# A two-helix minibinder against a GNAT acetyltransferase

The target is an acetyltransferase of the GNAT family from Rhodobacterales, and the sequence used here may be one domain of the protein.

Target sequence: MIVSSGLPPGQTADAARLYWQAFGGKLHRVLGPEDRALAFIAQVVDPGHVISATDAGGTLIGIAGFKTHRGAFVAGGLRDLVRFYGLAGALWRSALLSLLARDTENRRMLTDGLAVAAPARGHGVGTALIDALSQEARRRGYPGLRLDVVDTNPRAQALYTRLGFEIEKETSIGPLRHIFGFRRTITMVRPV

The binder is a 63-residue miniprotein that meets it with two helices.

Starting binder: MSLVERLEELFDVFVRILRELMELYDDAEGDDEERRRIVRIFMRFIRIGRRAERLFVEEERRR

Backbone model:
Amino acid sequence: MIVSSGLPPGQTADAARLYWQAFGGKLHRVLGPEDRALAFIAQVVDPGHVISATDAGGTLIGIAGFKTHRGAFVAGGLRDLVRFYGLAGALWRSALLSLLARDTENRRMLTDGLAVAAPARGHGVGTALIDALSQEARRRGYPGLRLDVVDTNPRAQALYTRLGFEIEKETSIGPLRHIFGFRRTITMVRPV
Amino acid sequence: MSLVERLEELFDVFVRILRELMELYDDAEGDDEERRRIVRIFMRFIRIGRRAERLFVEEERRR
């Protein structure tokens, strides 16, 4: 397994598929159908805001996206949504995404898109990605990592606890639960 | 004012309405009936956006 800063050339489509496999259930009502969502995500991926893991054959097996004051892994805006969903479609989609988004703090580096391919799970890929994210946060001058876990994913919460993250707060998403299928986000943090 | 600027204003109004509904939902903590009413209104606005999108697709197909 090779862990690298950034996304290797030619792998944006694979990165979009990994992202959608991990987050598509929450995002389907806003970005679906899948083929359109994959095209949108592949267009707006910033390869400079991700840590990638590849196997010996060069296949992408994991990603860990992050957000800084300079950008984000999945960075698209209203103009990008108009391109893929039209004017009317972009209006309600971008409104919902903007209400869900968490980008008000600059104290910690926000992890946004940790995904490991199903065949590669249980082989330390997630741990390696988090360790590389910590190195990236240190290099960029952040004192820690932050990630948000949905309340319907206790396995992810347990994993991040084992990796040294501690719960900082829980935040209700209110009526957005009827769109995204979860009720609360759990903010977890780790010093780097 | 250009068409693009008018559409950006509609986006801002739409987001503000939804944000206000989220605040009303939070303020209604402990009042399940009021919260259900607020959710119905919130979802009505979402359905309006979805219906508008369908109408634009139909108009483009006919051109």

The site on the target is mostly helical. It includes a largely hydrophobic stretch from L78 to L99, a patch from G174 to I179, and arginines such as R29, R79 and R93. All structures and outcomes described here come from computation, and none from experiment. Each candidate carries mutations in the binder and is compared with the parent, the best design up to that point.

## Along helix 1

What does V4M, near the start of helix 1, do to predicted binding?

Result: The candidate is a better predicted binder and becomes the parent. Binder V4 has no steady contact with the target, whereas M4 packs against target R79 and V82. The longer, flexible side chain probably spans a gap that valine cannot.

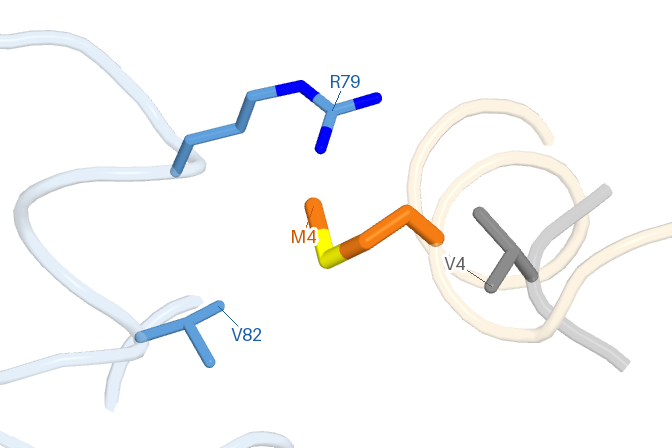
V4M beside target R79 and V82, with the old side chain in gray, the new one in orange and target residues in blue. Only one of the repeated predictions is pictured each time, with dashes for its possible hydrogen bonds; some don't hold up in repeat predictions, and the text doesn't count them.

How does L10Q/M22K, both in helix 1, compare with the parent?

Result: It is far less likely to bind, by the model, and is dropped. In the parent, L10 only grazes target L91, while M22 rests on target L99, P175 and L176. The candidate has no reliable predicted pose, so its contacts cannot be read. A charged lysine in that nonpolar patch is a plausible cause, though the glutamine may contribute.

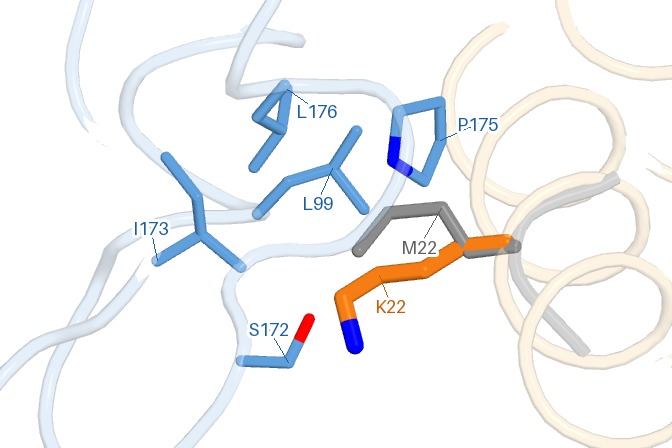
M22K with target L99, P175 and L176.

## Helix 2 and the surface around target W92

What follows from V39I/R50N in helix 2?

Result: The pair comes out far behind in the prediction, and the parent stays. I39 touches target H178 as valine does. N50 keeps the packing on target W92 and removes a positive charge near target R29, while binder E53 loses its contact with target A88. These modest changes do not explain so large a setback.

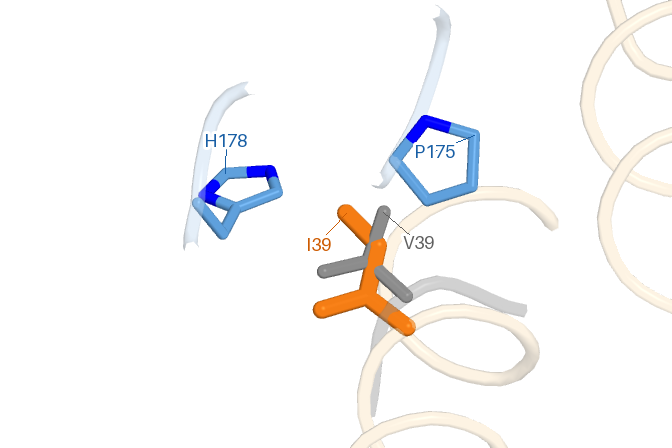
V39I next to target P175 and H178.

Does L3M/E53D, with a mutation in each helix, help or hurt?

Result: It is expected to hurt greatly and is not kept. L3 packs on target L87, but M3 finds no steady partner. D53 retains the salt bridge to target R93, yet hydrogen-bonds to the backbone of target G89 instead of W92. Binder F56 also leaves target A88. With contacts lost on both helices, neither mutation can be singled out.

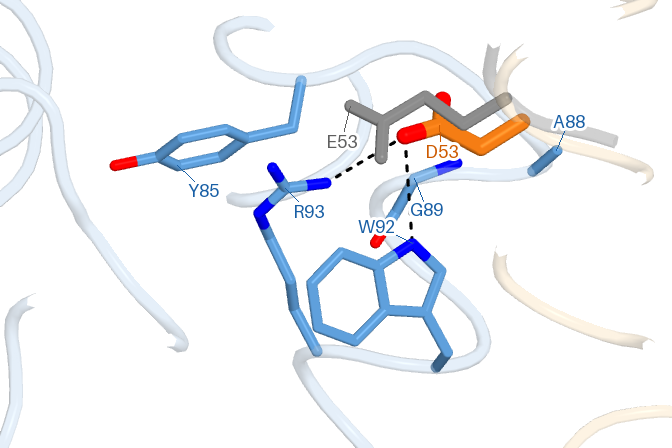
E53D among target A88, G89, W92 and R93.

How does M43L/R50E, in the middle of helix 2, fare?

Result: This candidate comes out ahead in the prediction, and both mutations carry forward. R50 sits near the like charge of target R29, whereas E50 forms a salt bridge with it and still packs on W92. Position 43 trades target I179 for H178, and binder I46 picks up I179. Turning repulsion into attraction is the likeliest benefit, although M43L may share the credit.

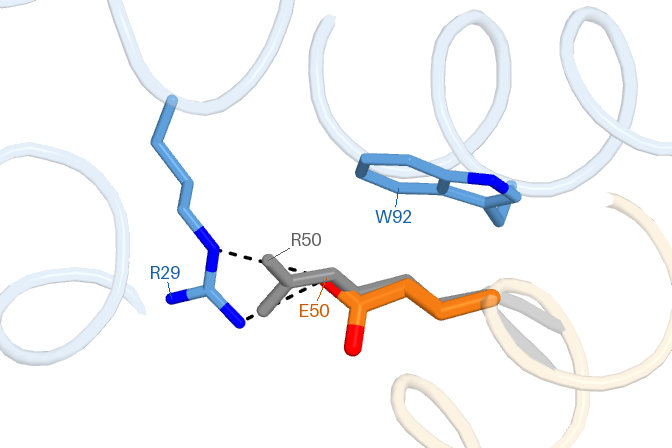
R50E with target R29 and W92.

What is the effect of E53Q alone?

Result: The candidate is a poorer predicted binder, so E53 stays. Glutamine packs on target A88, G89 and W92, but lacks glutamate's hydrogen bond to W92 and salt bridge to R93. Contacts also shift on helix 1, where M4 leaves target R79 and V82 for L87. Since the two side chains are similar in size, the negative charge appears to matter.

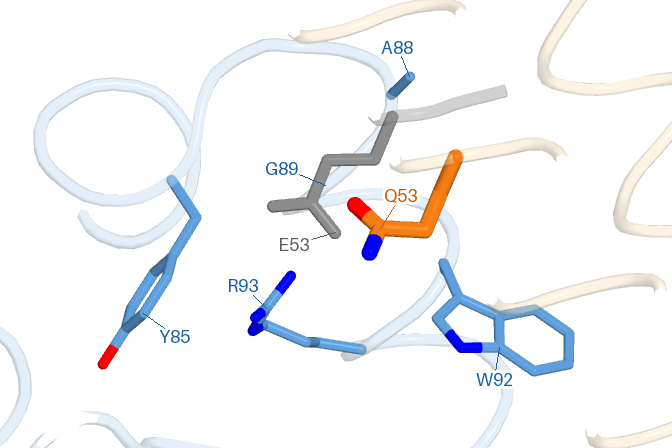
E53Q facing target A88, G89, W92 and R93.

Where does L3I/I46V, one mutation per helix, stand against the parent?

Result: It is more likely to bind, by the model, and becomes the new parent. I3 only brushes target L87, on which leucine packs. The smaller V46 keeps target L96 and I179, and binder F11 loses target L91. The contacts offer no clear reason for the gain.

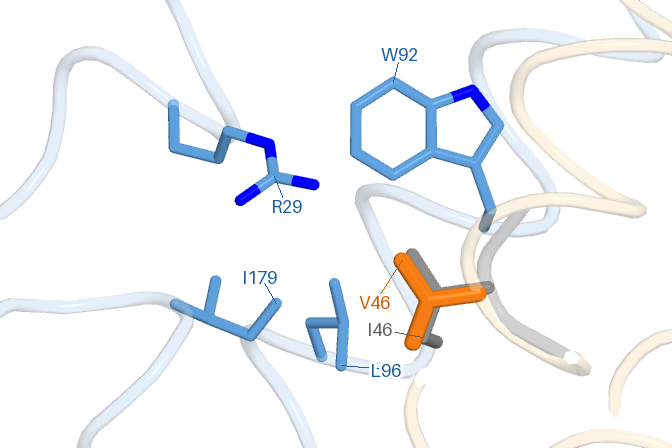
I46V near target L96 and I179.

What happens with E53D as the only mutation?

Result: It is expected to hurt, and the parent is retained. D53 keeps the packing on target A88 and G89, the hydrogen bond to W92 and the salt bridge to R93, so the contacts do not account for the loss. Aspartate is shorter and less favorable in a helix, which suggests that the right charge alone is insufficient.

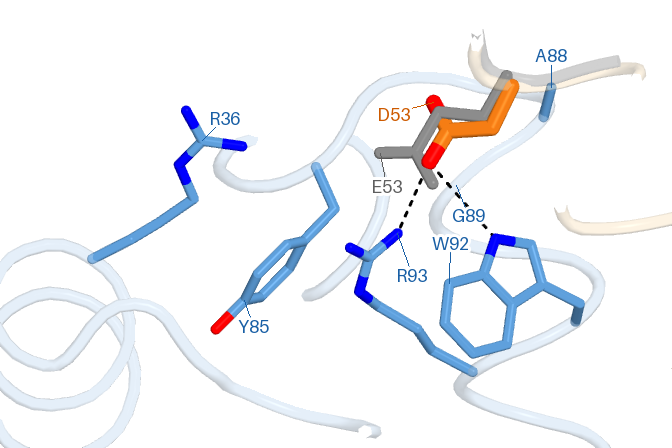
E53D with target A88, G89, W92 and R93.

## Across both helices

What does F14A/M22L/I48L/V57D, spread over both helices, do?

Result: The candidate is a better predicted binder, and all four mutations enter the parent. F14 packs on target W92 and A95, whereas A14 just skims A95. L22 keeps methionine's hold on target L99, P175 and L176. Positions 48 and 57 have no steady target contact before or after. Elsewhere, binder F11 gains target S98 and binder F42 gains target I179. Removing a bulky ring may let the helices settle differently, but no mutation is tested alone.

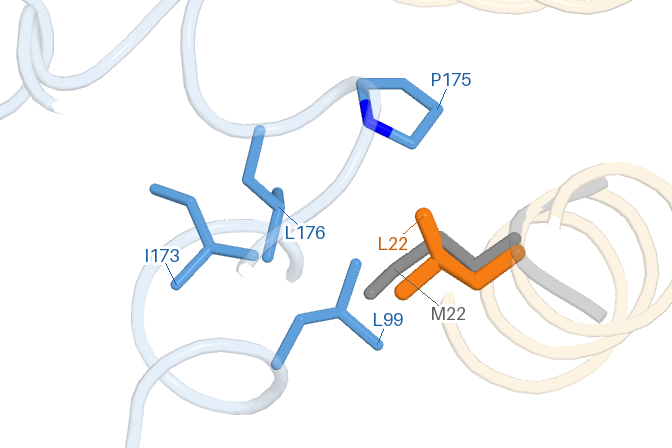
M22L beside target L99, P175 and L176.

How do the neighboring helix 2 mutations A52L/E53A perform?

Result: Together they come out far behind in the prediction and are discarded. L52 loses alanine's light touch on target A88. A53 still packs on A88 but cannot bond to W92 or R93, and binder M4 again leaves target R79 and V82. This fits a need for glutamate at 53, though the larger residue at 52 may add to the cost.

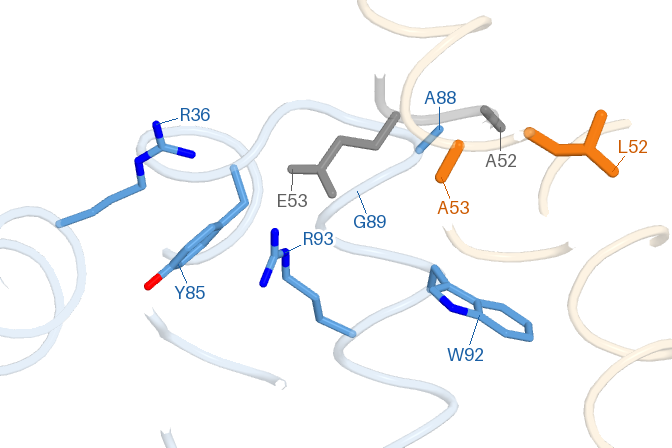
A52L/E53A near target A88, G89, W92 and R93.

## The faces around target A95 and P175

What is predicted for F11L/R19F/F42I/E53D?

Result: It is less likely to bind, by the model, and the parent stands. L11 trades target S98 for L91, and F19 adds target R102 to its contact with L99. I42 keeps target P175 but loses L96, L176 and I179. D53 keeps its polar bonds while leaving target A88 and G89, and the salt bridge from binder E8 to target R79 disappears. E53D is unfavorable alone in an earlier parent, so the others' share is uncertain.

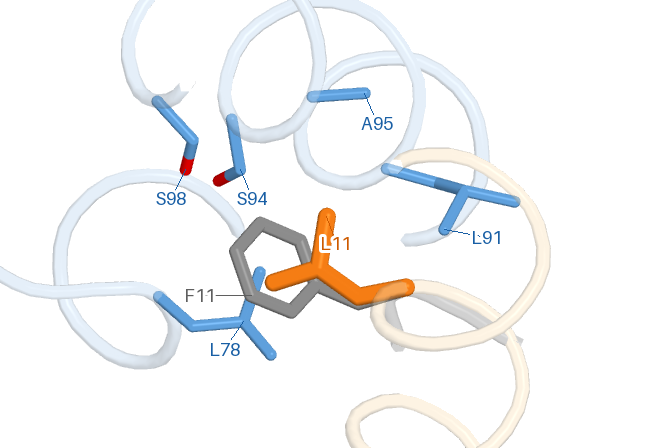
F11L with target L78, L91, S94, A95 and S98.

How does V39Q/F42V/E50M/F56I, all along helix 2, compare?

Result: It is a much poorer predicted binder and is set aside. Q39 adds hydrogen bonds to target R177 and H178, but V42 reaches only P175. M50 packs on W92 without the salt bridge to R29, and I56 scarcely meets A88, where phenylalanine packs. The new hydrogen bonds apparently cannot offset the lost packing and charge pairing.

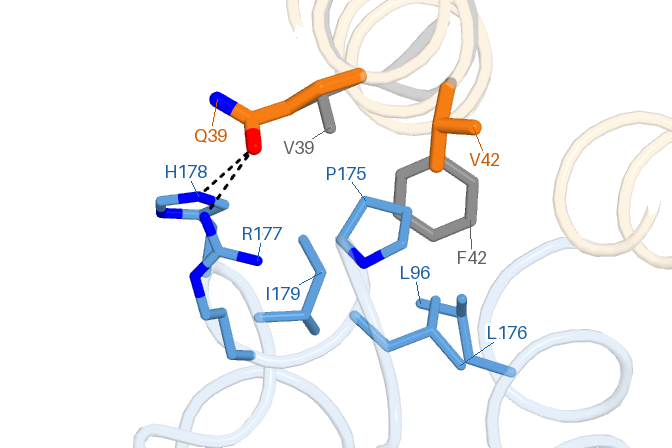
V39Q/F42V beside target L96, P175, L176, R177, H178 and I179.

What does F11V in helix 1 do on its own?

Result: The prediction is essentially unchanged, and the parent keeps F11. Valine retains target L78 and S94, gives up A95 and S98, and gains L91. Binder I3 and M4 gain target L87 and L78 respectively, while E8 loses its salt bridge to R79. These shifts may cancel, and an aromatic ring seems optional here.

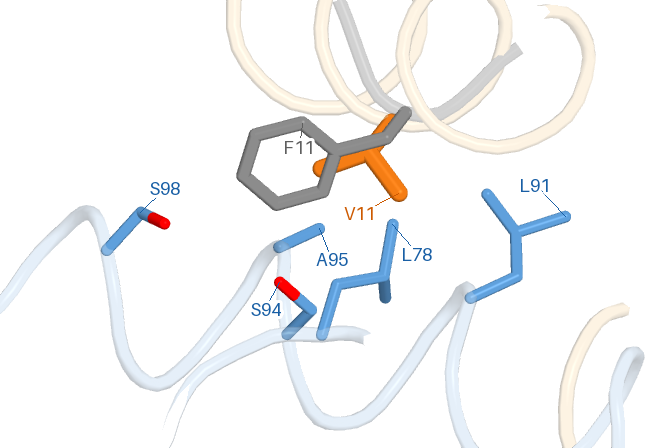
F11V among target L78, L91, S94, A95 and S98.

Does R19H/F42Y, one mutation per helix, help or hurt?

Result: The pair is expected to hurt and is not adopted. H19 keeps target L99 and adds R102. Y42 holds target P175, L176 and I179 but loses L96. Binder F45 gains target W92 and L96, while binder L22 loses target L99 and L176. The added hydroxyl may fit poorly in this nonpolar patch, though H19 could also be responsible.

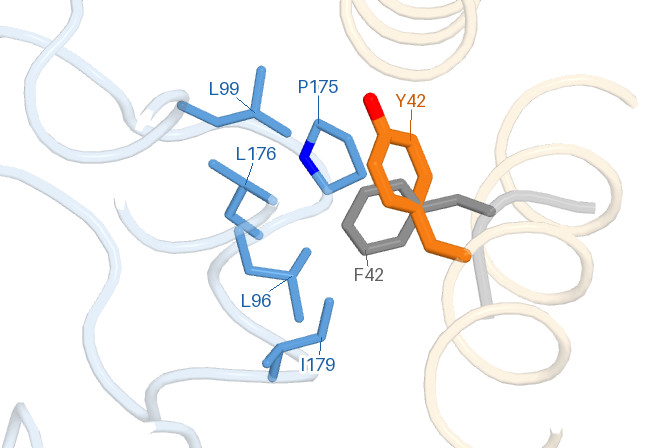
F42Y with target L96, L99, P175, L176 and I179.

Where does E8V/F42M, in helices 1 and 2, land?

Result: It comes out behind in the prediction, leaving the parent in place. E8 packs on target L78 and forms a salt bridge with R79, whereas V8 merely grazes L78. M42 keeps only P175 of phenylalanine's partners. Either loss could explain the outcome.

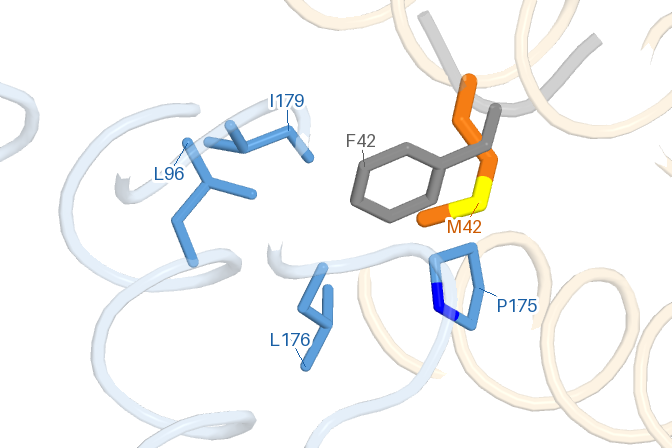
F42M near target L96, P175, L176 and I179.

## What this target wants from a binder

The best design carries L3I/V4M/F14A/M22L/M43L/I46V/I48L/R50E/V57D. It is a far better predicted binder than the start, with a confidently modelled interface.

Final binder: MSIMERLEELFDVAVRILRELLELYDDAEGDDEERRRIVRIFLRFVRLGERAERLFDEEERRR

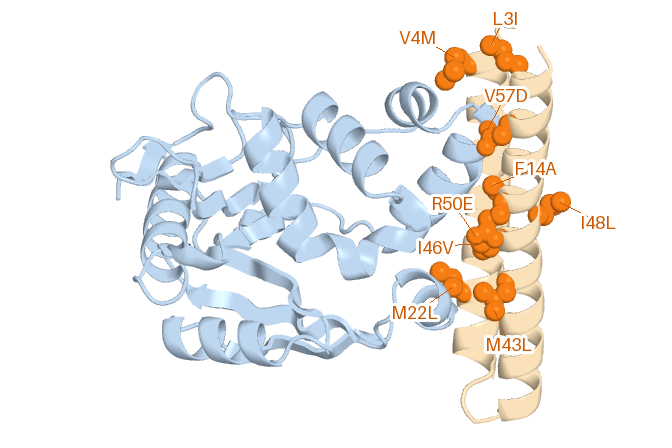
The final complex, with the target in pale blue, the binder in pale orange and the side chains that differ from the start as orange spheres.

The predictions favor a hydrophobic binder face with acidic residues opposite the target's arginines. The clearest preference is for glutamate at binder position 53, bonding to target W92 and R93, where even glutamine and aspartate fall short. Glutamate also appears to suit position 50, opposite target R29, and position 8, opposite R79, though neither is tested alone.

On helix 1, the predictions favor methionine at 4 to reach target R79 and V82, and a nonpolar residue such as leucine at 22 against L99, P175 and L176. Position 11 accepts phenylalanine or valine, and 14 can be small. On helix 2, F42 spans target L96, P175, L176 and I179, supported by the aliphatic V39, L43 and V46. Every replacement tried at 42 loses L96 and belongs to a poorer predicted binder, although always alongside other mutations.

On this computed evidence, avoid shortening or neutralizing E53, and be wary of replacing F42, putting a charge at 22, or leaving target R29 without an acidic partner.